Fitting a nanobody to an acidic helical surface

How does a binder grip a surface where charged and oily side chains lie side by side? Covering hydrocarbon is favorable, but taking a charge out of water is costly unless it finds a partner. The target here, an acetyltransferase from Synechococcales, poses this problem with helices rich in glutamate, leucine and isoleucine.

The target sequence is MTEQTSQAPSIEELIETITELTAYRERLFDDVVGLGKKLRLSQKKIDATIKEHPELTRIDEILTQLKLQRDTQESQA

The starting binder, a nanobody, is EVQLVESGGGLVQTGGSLRLSCTASGSLLSFSYAGWYRQVPGTQYELVAGIRFSGRTKYEDSVKGRFTISRDNAKNTLYLQMNSLKPEDTGMYYCAGRNILLGSTSWGQGTQVTVSS

Predicted structure:
């Protein structure tokens, strides 16, 4: 309700954010693969780039935490 | 907690341009939504432009076509390009972002934009 909440987004905000971030991850993944193919990198190099990609790694960490928060709130509702 | 620092404000004549920057002390991806807000003294804050995780943007009607929000996730920096400035654009401009994991909103301290005729 307040603009300065320090905790607990609504379950609807969590679900919307998970959906949006998942779609963004898919686009970023496709962009990384596409650039690798355009530059004619080997598949091994493309896979290494994906595995070591700092933005993809950060997104996966955030998604894990958001899903845990969603599951926790659902078990209490 | 991610801190936000704005820069690029100043005095400009009508019709001029400014580019505001907002640098985050950590990842911009910590924010599900980030944007620029402004306040003319004696008024409430209004959204000027916003950008979501997905890159989707939203603009206040009065700035559409003149202002462009963008970001550089590698530099953790949010930008507002302001063209064709008008005196009514004068105000304090703030960068803000919603950190959904912490359930909080982070605000910068603001940068003054003054548009003279």
């Amino acid at each position: 309700m307040t603009e300065q909440t320090s905790q607990a987004p609504s379950i609807e905000e969590l679900i919307e954010t998970i959906t949006e971030l998942t779609a963004y991850r898919e686009r970023l993944f496709d962009d990384v693969v596409g650039l690798g193919k355009k530059l004619r990198l080997s598949q091994k190099k493309i896979d290494a780039t994906i595995k070591e990609h700092p933005e993809l790694t950060r997104i996966d960490e955030i998604l894990t935490q958001l899903k845990l928060q969603r599951d926790t709130q659902e078990s209490q509702a | 907690e991610v801190q936000l620092v704005e820069s690029g404000g100043g005095l400009v004549q009508t019709g001029g341009s400014l580019r505001l920057s907002c640098t985050a002390s950590g990842s911009l991806l910590s924010f599900s939504y980030a944007g620029w807000y402004r306040q003319v003294p004696g008024t409430q804050y209004e959204l000027v432009a916003g950008i979501r995780f997905s890159g989707r943007t939203k603009y206040e009607d009065s700035v559409k076509g003149r202002f462009t929000i963008s970001r550089d996730n590698a530099k953790n920096t949010l930008y507002l390009q302001m063209n064709s400035l008008k005196p009514e654009d004068t105000g304090m401009y703030y960068c803000a972002g919603r950190n959904i994991l912490l359930g909080s909103t982070s605000w910068g301290q603001g940068t003054q934009v003054t548009v003279s005729s």

Residues are numbered sequentially along each chain, not by an antibody scheme. All structures and binding changes here are computed, not measured. Each mutant is compared with the parent, the best design so far, and only an improvement is carried forward.

Binder R52, in the CDR2 loop, lies against target E20 and forms a salt bridge with it. Does binding survive R to N at position 52? Yes, it is predicted to stay intact. N52 only grazes E20, but binder R56 now bridges to that glutamate, and new backbone hydrogen bonds reach target E3 and T5. These probably offset the loss.

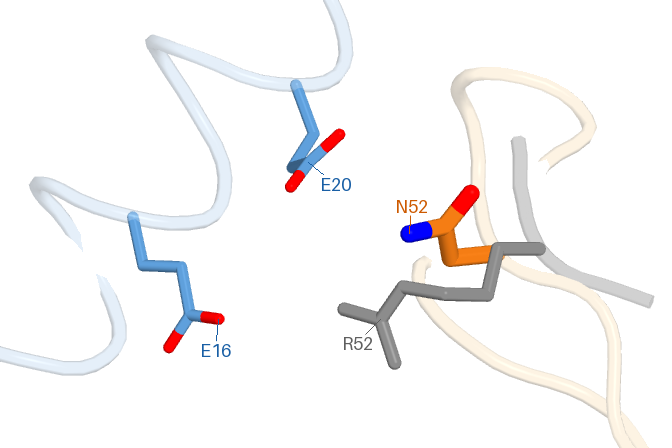
R to N at position 52 is shown near target E16 and E20, with the old side chain gray, the new one orange and target residues blue. Dashes in these pictures mark polar contacts in a single prediction; some don't hold up in repeat predictions, and the text doesn't count them.

Now combine R to H at position 52, I to G at position 100 and S to D at position 104. Binder R52 pairs with target E20, while in CDR3, I100 rests on target P9, E13, L14, T17 and L66, and S104 brushes target T5 and S6. Can this mutant out-bind the parent? No, it is predicted to fall short, and it cannot be placed reliably on the target. Losing the isoleucine's hydrophobic bulk is a plausible cause, but the three effects cannot be separated.

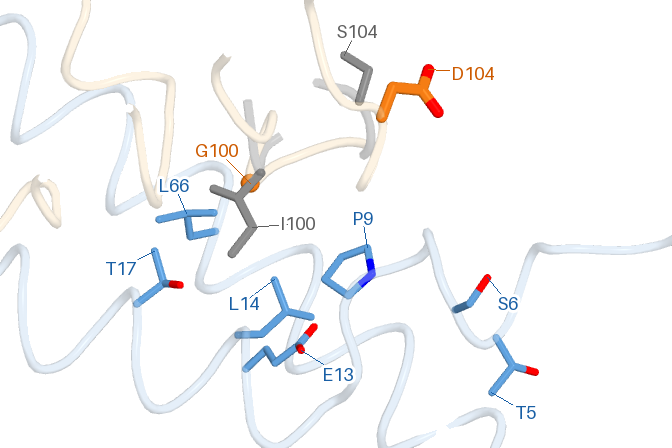
I to G at position 100 and S to D at position 104 are shown with target residues including S6, L14, T17 and L66.

Does S to Q at position 104, replacing the serine beside target T5 and S6, strengthen or weaken the complex? In the prediction it does neither. Q104 hydrogen-bonds to target Q4, binder T105 pairs backbones with target T5, and binder R56 bridges to target E20. Extra polar contacts may only repay the cost of displacing water.

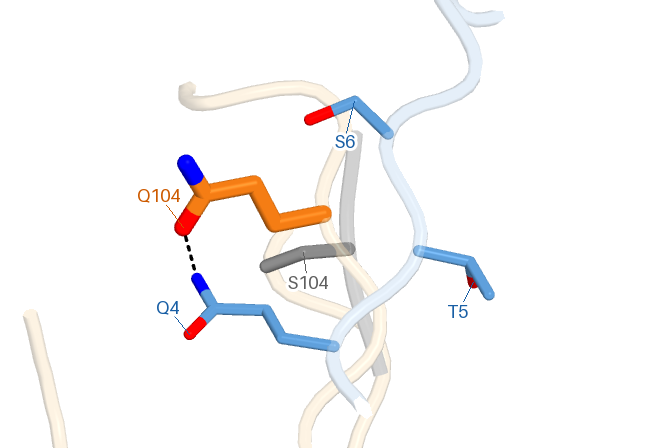
S to Q at position 104 is shown with target Q4, T5 and S6.

Binder L102 makes only glancing contact with target S6. Is binding preserved after L to T at position 102? Predicted binding is preserved and improved, so this mutant becomes the parent. T102 skims target Q7, A8 and P9, while binder I100 trades target P9 and E13 for I62. A smaller, more polar residue may let the loop settle toward the hydrophobic patch.

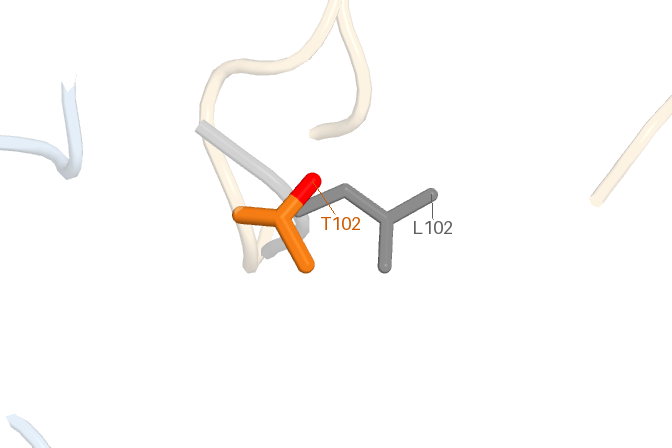
L to T at position 102 is shown with no target residue close enough to draw.

Binder S32, in CDR1, has no lasting contact with the target. Does S to N at position 32 make a stronger binder? No, the model makes it a weaker one, although N32 gains a hydrogen bond to target E13. That glutamate already pairs with binder R98, so the bond may add little, but the contacts do not explain the decline.

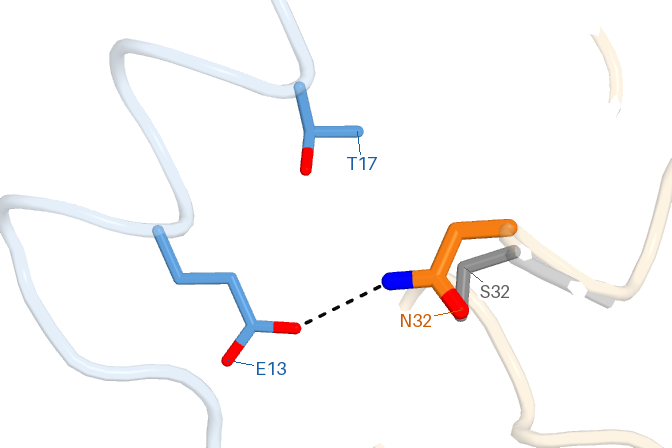
S to N at position 32 is shown with target E13 and T17.

In this parent, S104 lightly touches target Q4, T5 and S6. Is the binder worse after S to Y at position 104? Yes, it is expected to bind worse. Y104 merely brushes Q4 and S6, which suggests that the large ring finds nowhere to bury itself.

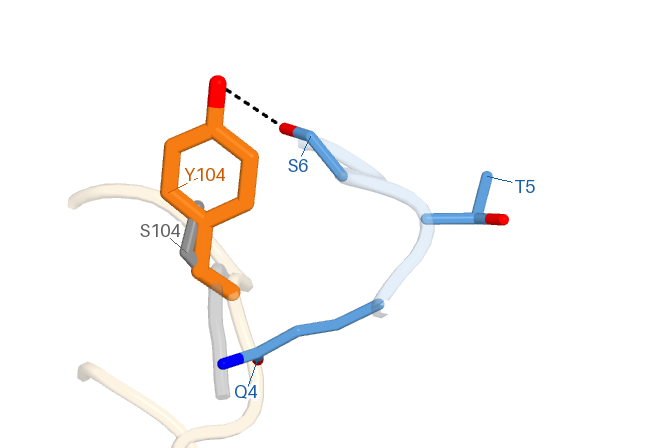
S to Y at position 104 is shown with target Q4, T5 and S6.

Binder L29 leans on target E55 and I59. Does binding survive L to H at position 29? Yes, modelled binding is intact. H29 stays against E55 and hydrogen-bonds to it, binder S30 loses its bond to target R58, and binder F53 shifts from target T17 and E20 to Y24 and I59. The gains and losses appear to cancel.

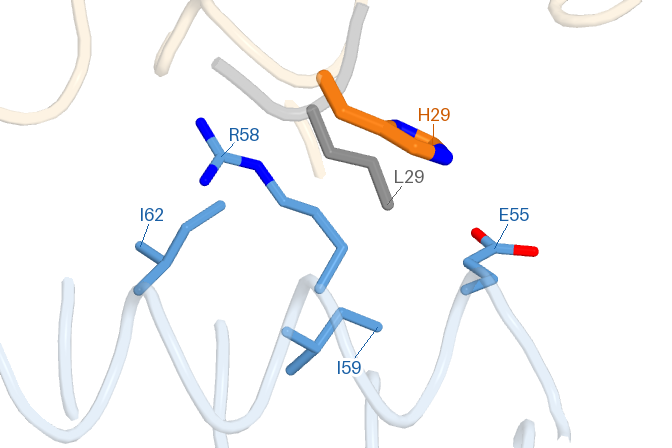
L to H at position 29 is shown with target E55, R58, I59 and I62.

Binder S54 touches target E20 and Y24, hydrogen-bonds to E20 and makes a backbone hydrogen bond to target R27. With S to T at position 54, can the mutant out-bind the parent? No, the prediction is a tie. T54 keeps only the Y24 contact, and binder R52 sits less snugly on E20. A new backbone hydrogen bond between binder T102 and target A8 may compensate.

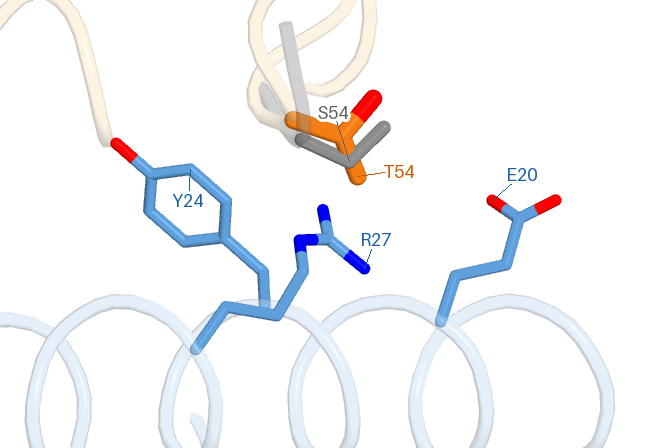
S to T at position 54 is shown with target E20, Y24 and R27.

Binder L101 sits against target Q65 and L66, with a backbone hydrogen bond to target Q69. Does L to V at position 101 strengthen or weaken the complex? It weakens the modelled complex. V101 retains Q65 and Q69 but loses L66, probably because valine is too short to reach that hydrophobic partner.

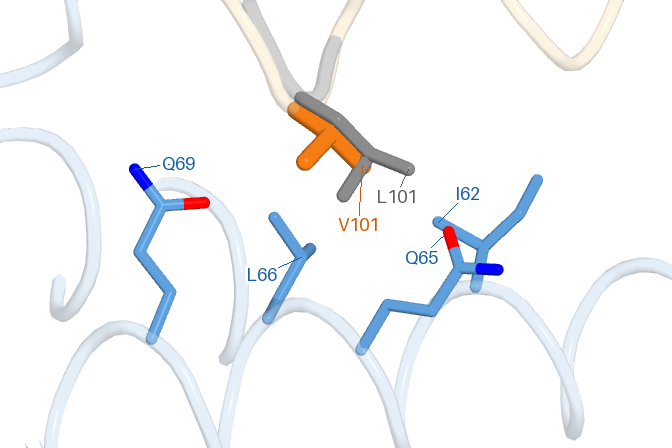
L to V at position 101 is shown with target I62, Q65, L66 and Q69.

Take the same leucine, resting on target Q65 and L66. Is binding preserved after L to F at position 101? It is predicted to improve, and F101 joins T102 in the parent. F101 keeps the leucine's contacts and adds target I62, while binder T102 gains a backbone hydrogen bond with target A8. Together with the valine result, this suggests that the patch rewards greater hydrophobic reach.

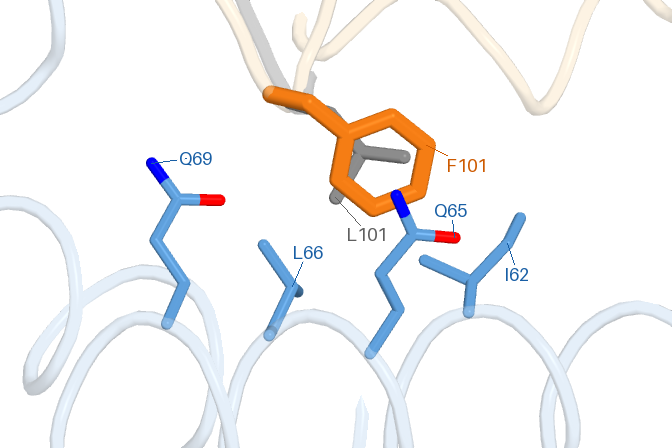
L to F at position 101 is shown with target I62, Q65, L66 and Q69.

Binder R98 forms a salt bridge with target E13 and a hydrogen bond to the backbone of target Q7. Does R to S at position 98 give a stronger binder? No, it is computed to be weaker. S98 holds no stable contact, presumably because it lacks both the length and the charge.

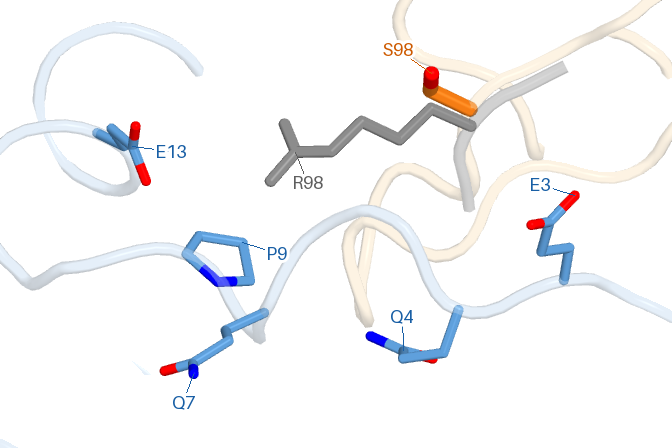
R to S at position 98 is shown with target E3, Q4, Q7, P9 and E13.

Binder Y33 makes no persistent contact with the target. Is the binder worse after Y to F at position 33? No, it is predicted to bind better, and F33 is carried forward. F33 has no persistent contact either, so the interface does not explain why removing the hydroxyl helps.

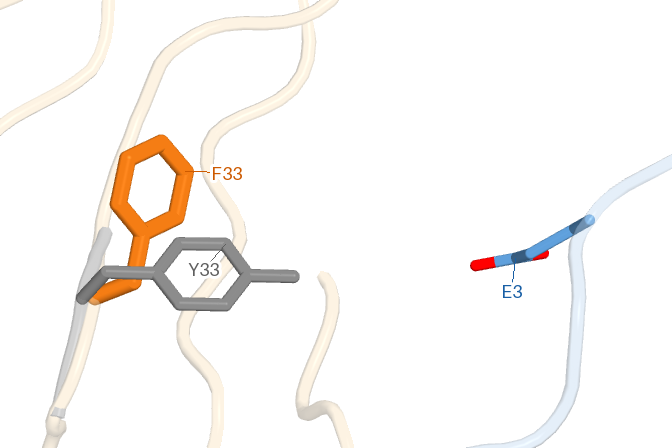
Y to F at position 33 is shown with target E3.

Binder R52 still lies along target E20 in a salt bridge. Does binding survive R to K at position 52 intact? No, predicted binding weakens greatly. K52 keeps the bridge but not the close packing, binder S54 loses its hydrogen bond to E20, and binder F53 moves from target T17 and E20 to I59 and I62. In this parent, charge alone seems unable to hold CDR2 in place.

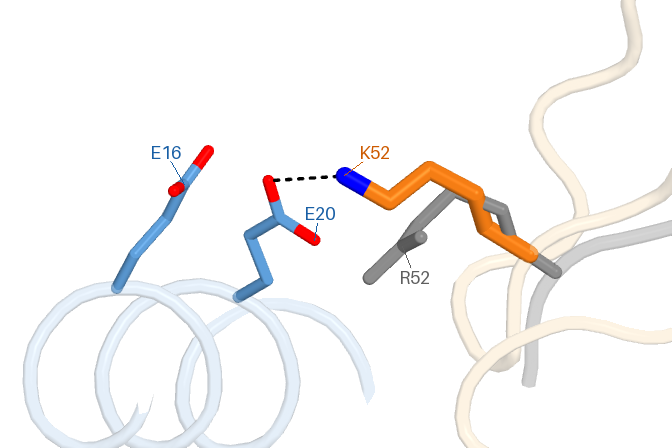
R to K at position 52 is shown with target E16 and E20.

Next combine R to K at position 52, K to T at position 58 and R to S at position 98. Binder R52 engages target E20, binder R98 engages target Q7 and E13, and binder K58 has no regular partner. Can this mutant out-bind the parent? No, it falls far short in the prediction, with no dependable binding arrangement. Each arginine substitution hurts on its own, so both probably contribute, while the effect of T58 is unknown.

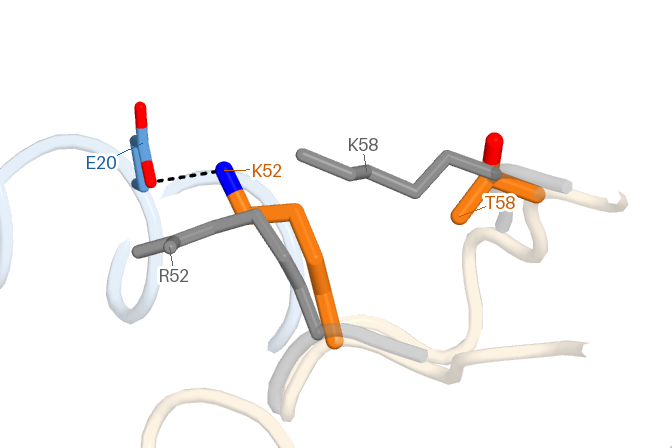
R to K at position 52 and K to T at position 58 are shown with target E20.

Consider S to L at position 30, S to N at position 32 and R to K at position 52 together. Binder S30 grazes target R58, binder S32 has no stable partner, and binder R52 pairs with target E20. Do these substitutions strengthen or weaken the complex? They strengthen it in the model, and all three enter the parent.

K52 now bridges to target E16 while touching E20, and N32 hydrogen-bonds to E16 and rests on target T17 and E20. L30 has no lasting contact, but binder L29 leaves target E55 for I59 and I62. N32 and K52 each hurt alone in earlier parents, so they may cooperate around E16, though no single substitution can take the credit.

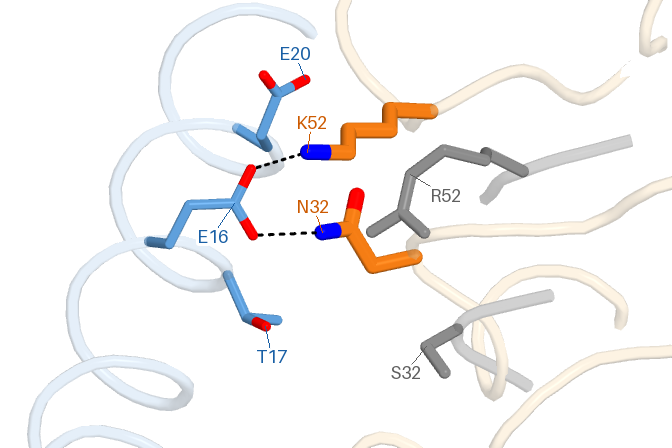
R to K at position 52 and S to N at position 32 are shown with target E16, T17 and E20.

Now take A to L at position 34, K to R at position 52 and I to P at position 100. Binder A34 has no regular partner, binder K52 engages target E16 and E20, and binder I100 rests on target T17 and L66. Is binding preserved? No, it is predicted to be greatly reduced. L34 finds no partner, R52 bridges to E20, and P100 keeps T17 and L66. Binder N32 loses its bond to E16, and binder L29 loses target I59 and I62. Proline may strain CDR3, or the broken E16 network may matter more; this mutant cannot tell us which.

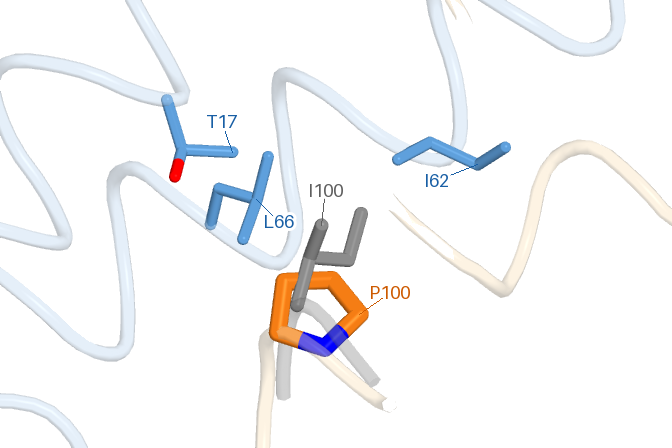
I to P at position 100 is shown with target T17, I62 and L66.

The best design therefore carries L30, N32, F33, K52, F101 and T102. It is predicted to bind far better than the starting nanobody, with a confidently modelled interface.

Its sequence is EVQLVESGGGLVQTGGSLRLSCTASGSLLLFNFAGWYRQVPGTQYELVAGIKFSGRTKYEDSVKGRFTISRDNAKNTLYLQMNSLKPEDTGMYYCAGRNIFTGSTSWGQGTQVTVSS

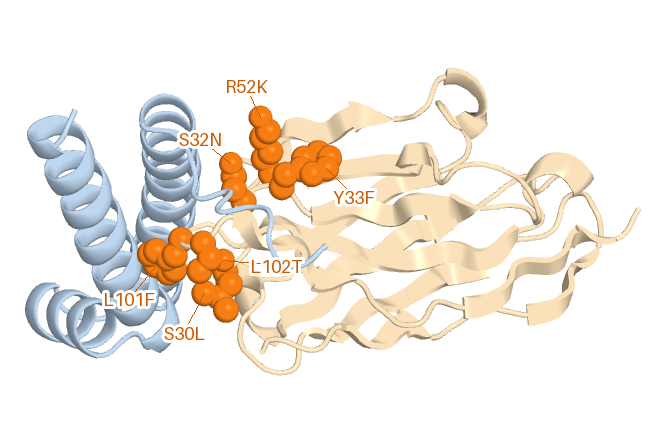
The whole final complex is shown with the target pale blue, the binder pale orange and the side chains that differ from the start as orange spheres.

What, then, does this target want? Along its acidic helix, the predictions favor long, positive binder side chains: R98 for target E13, K52 for target E16, and R56 for target E16 and E20. Small polar residues at binder positions 32 and 54 add hydrogen bonds, but N32 and K52 are favored only as a set with L30. On the hydrophobic side, they favor binder L29 against target I59 and I62, binder F53 against target L21, binder I100 against target T17 and L66, and a large ring at position 101 across target I62 and L66. At the margins, they prefer threonine at binder position 102 and, for unclear reasons, phenylalanine at position 33.

The predictions argue against shortening binder position 98 or 101 and against tyrosine at position 104. Glycine and proline at position 100 are also suspect, although each appears only alongside other substitutions. Neither a new hydrogen bond nor a conserved charge guarantees good predicted binding, so each substitution is best judged together with its neighbors.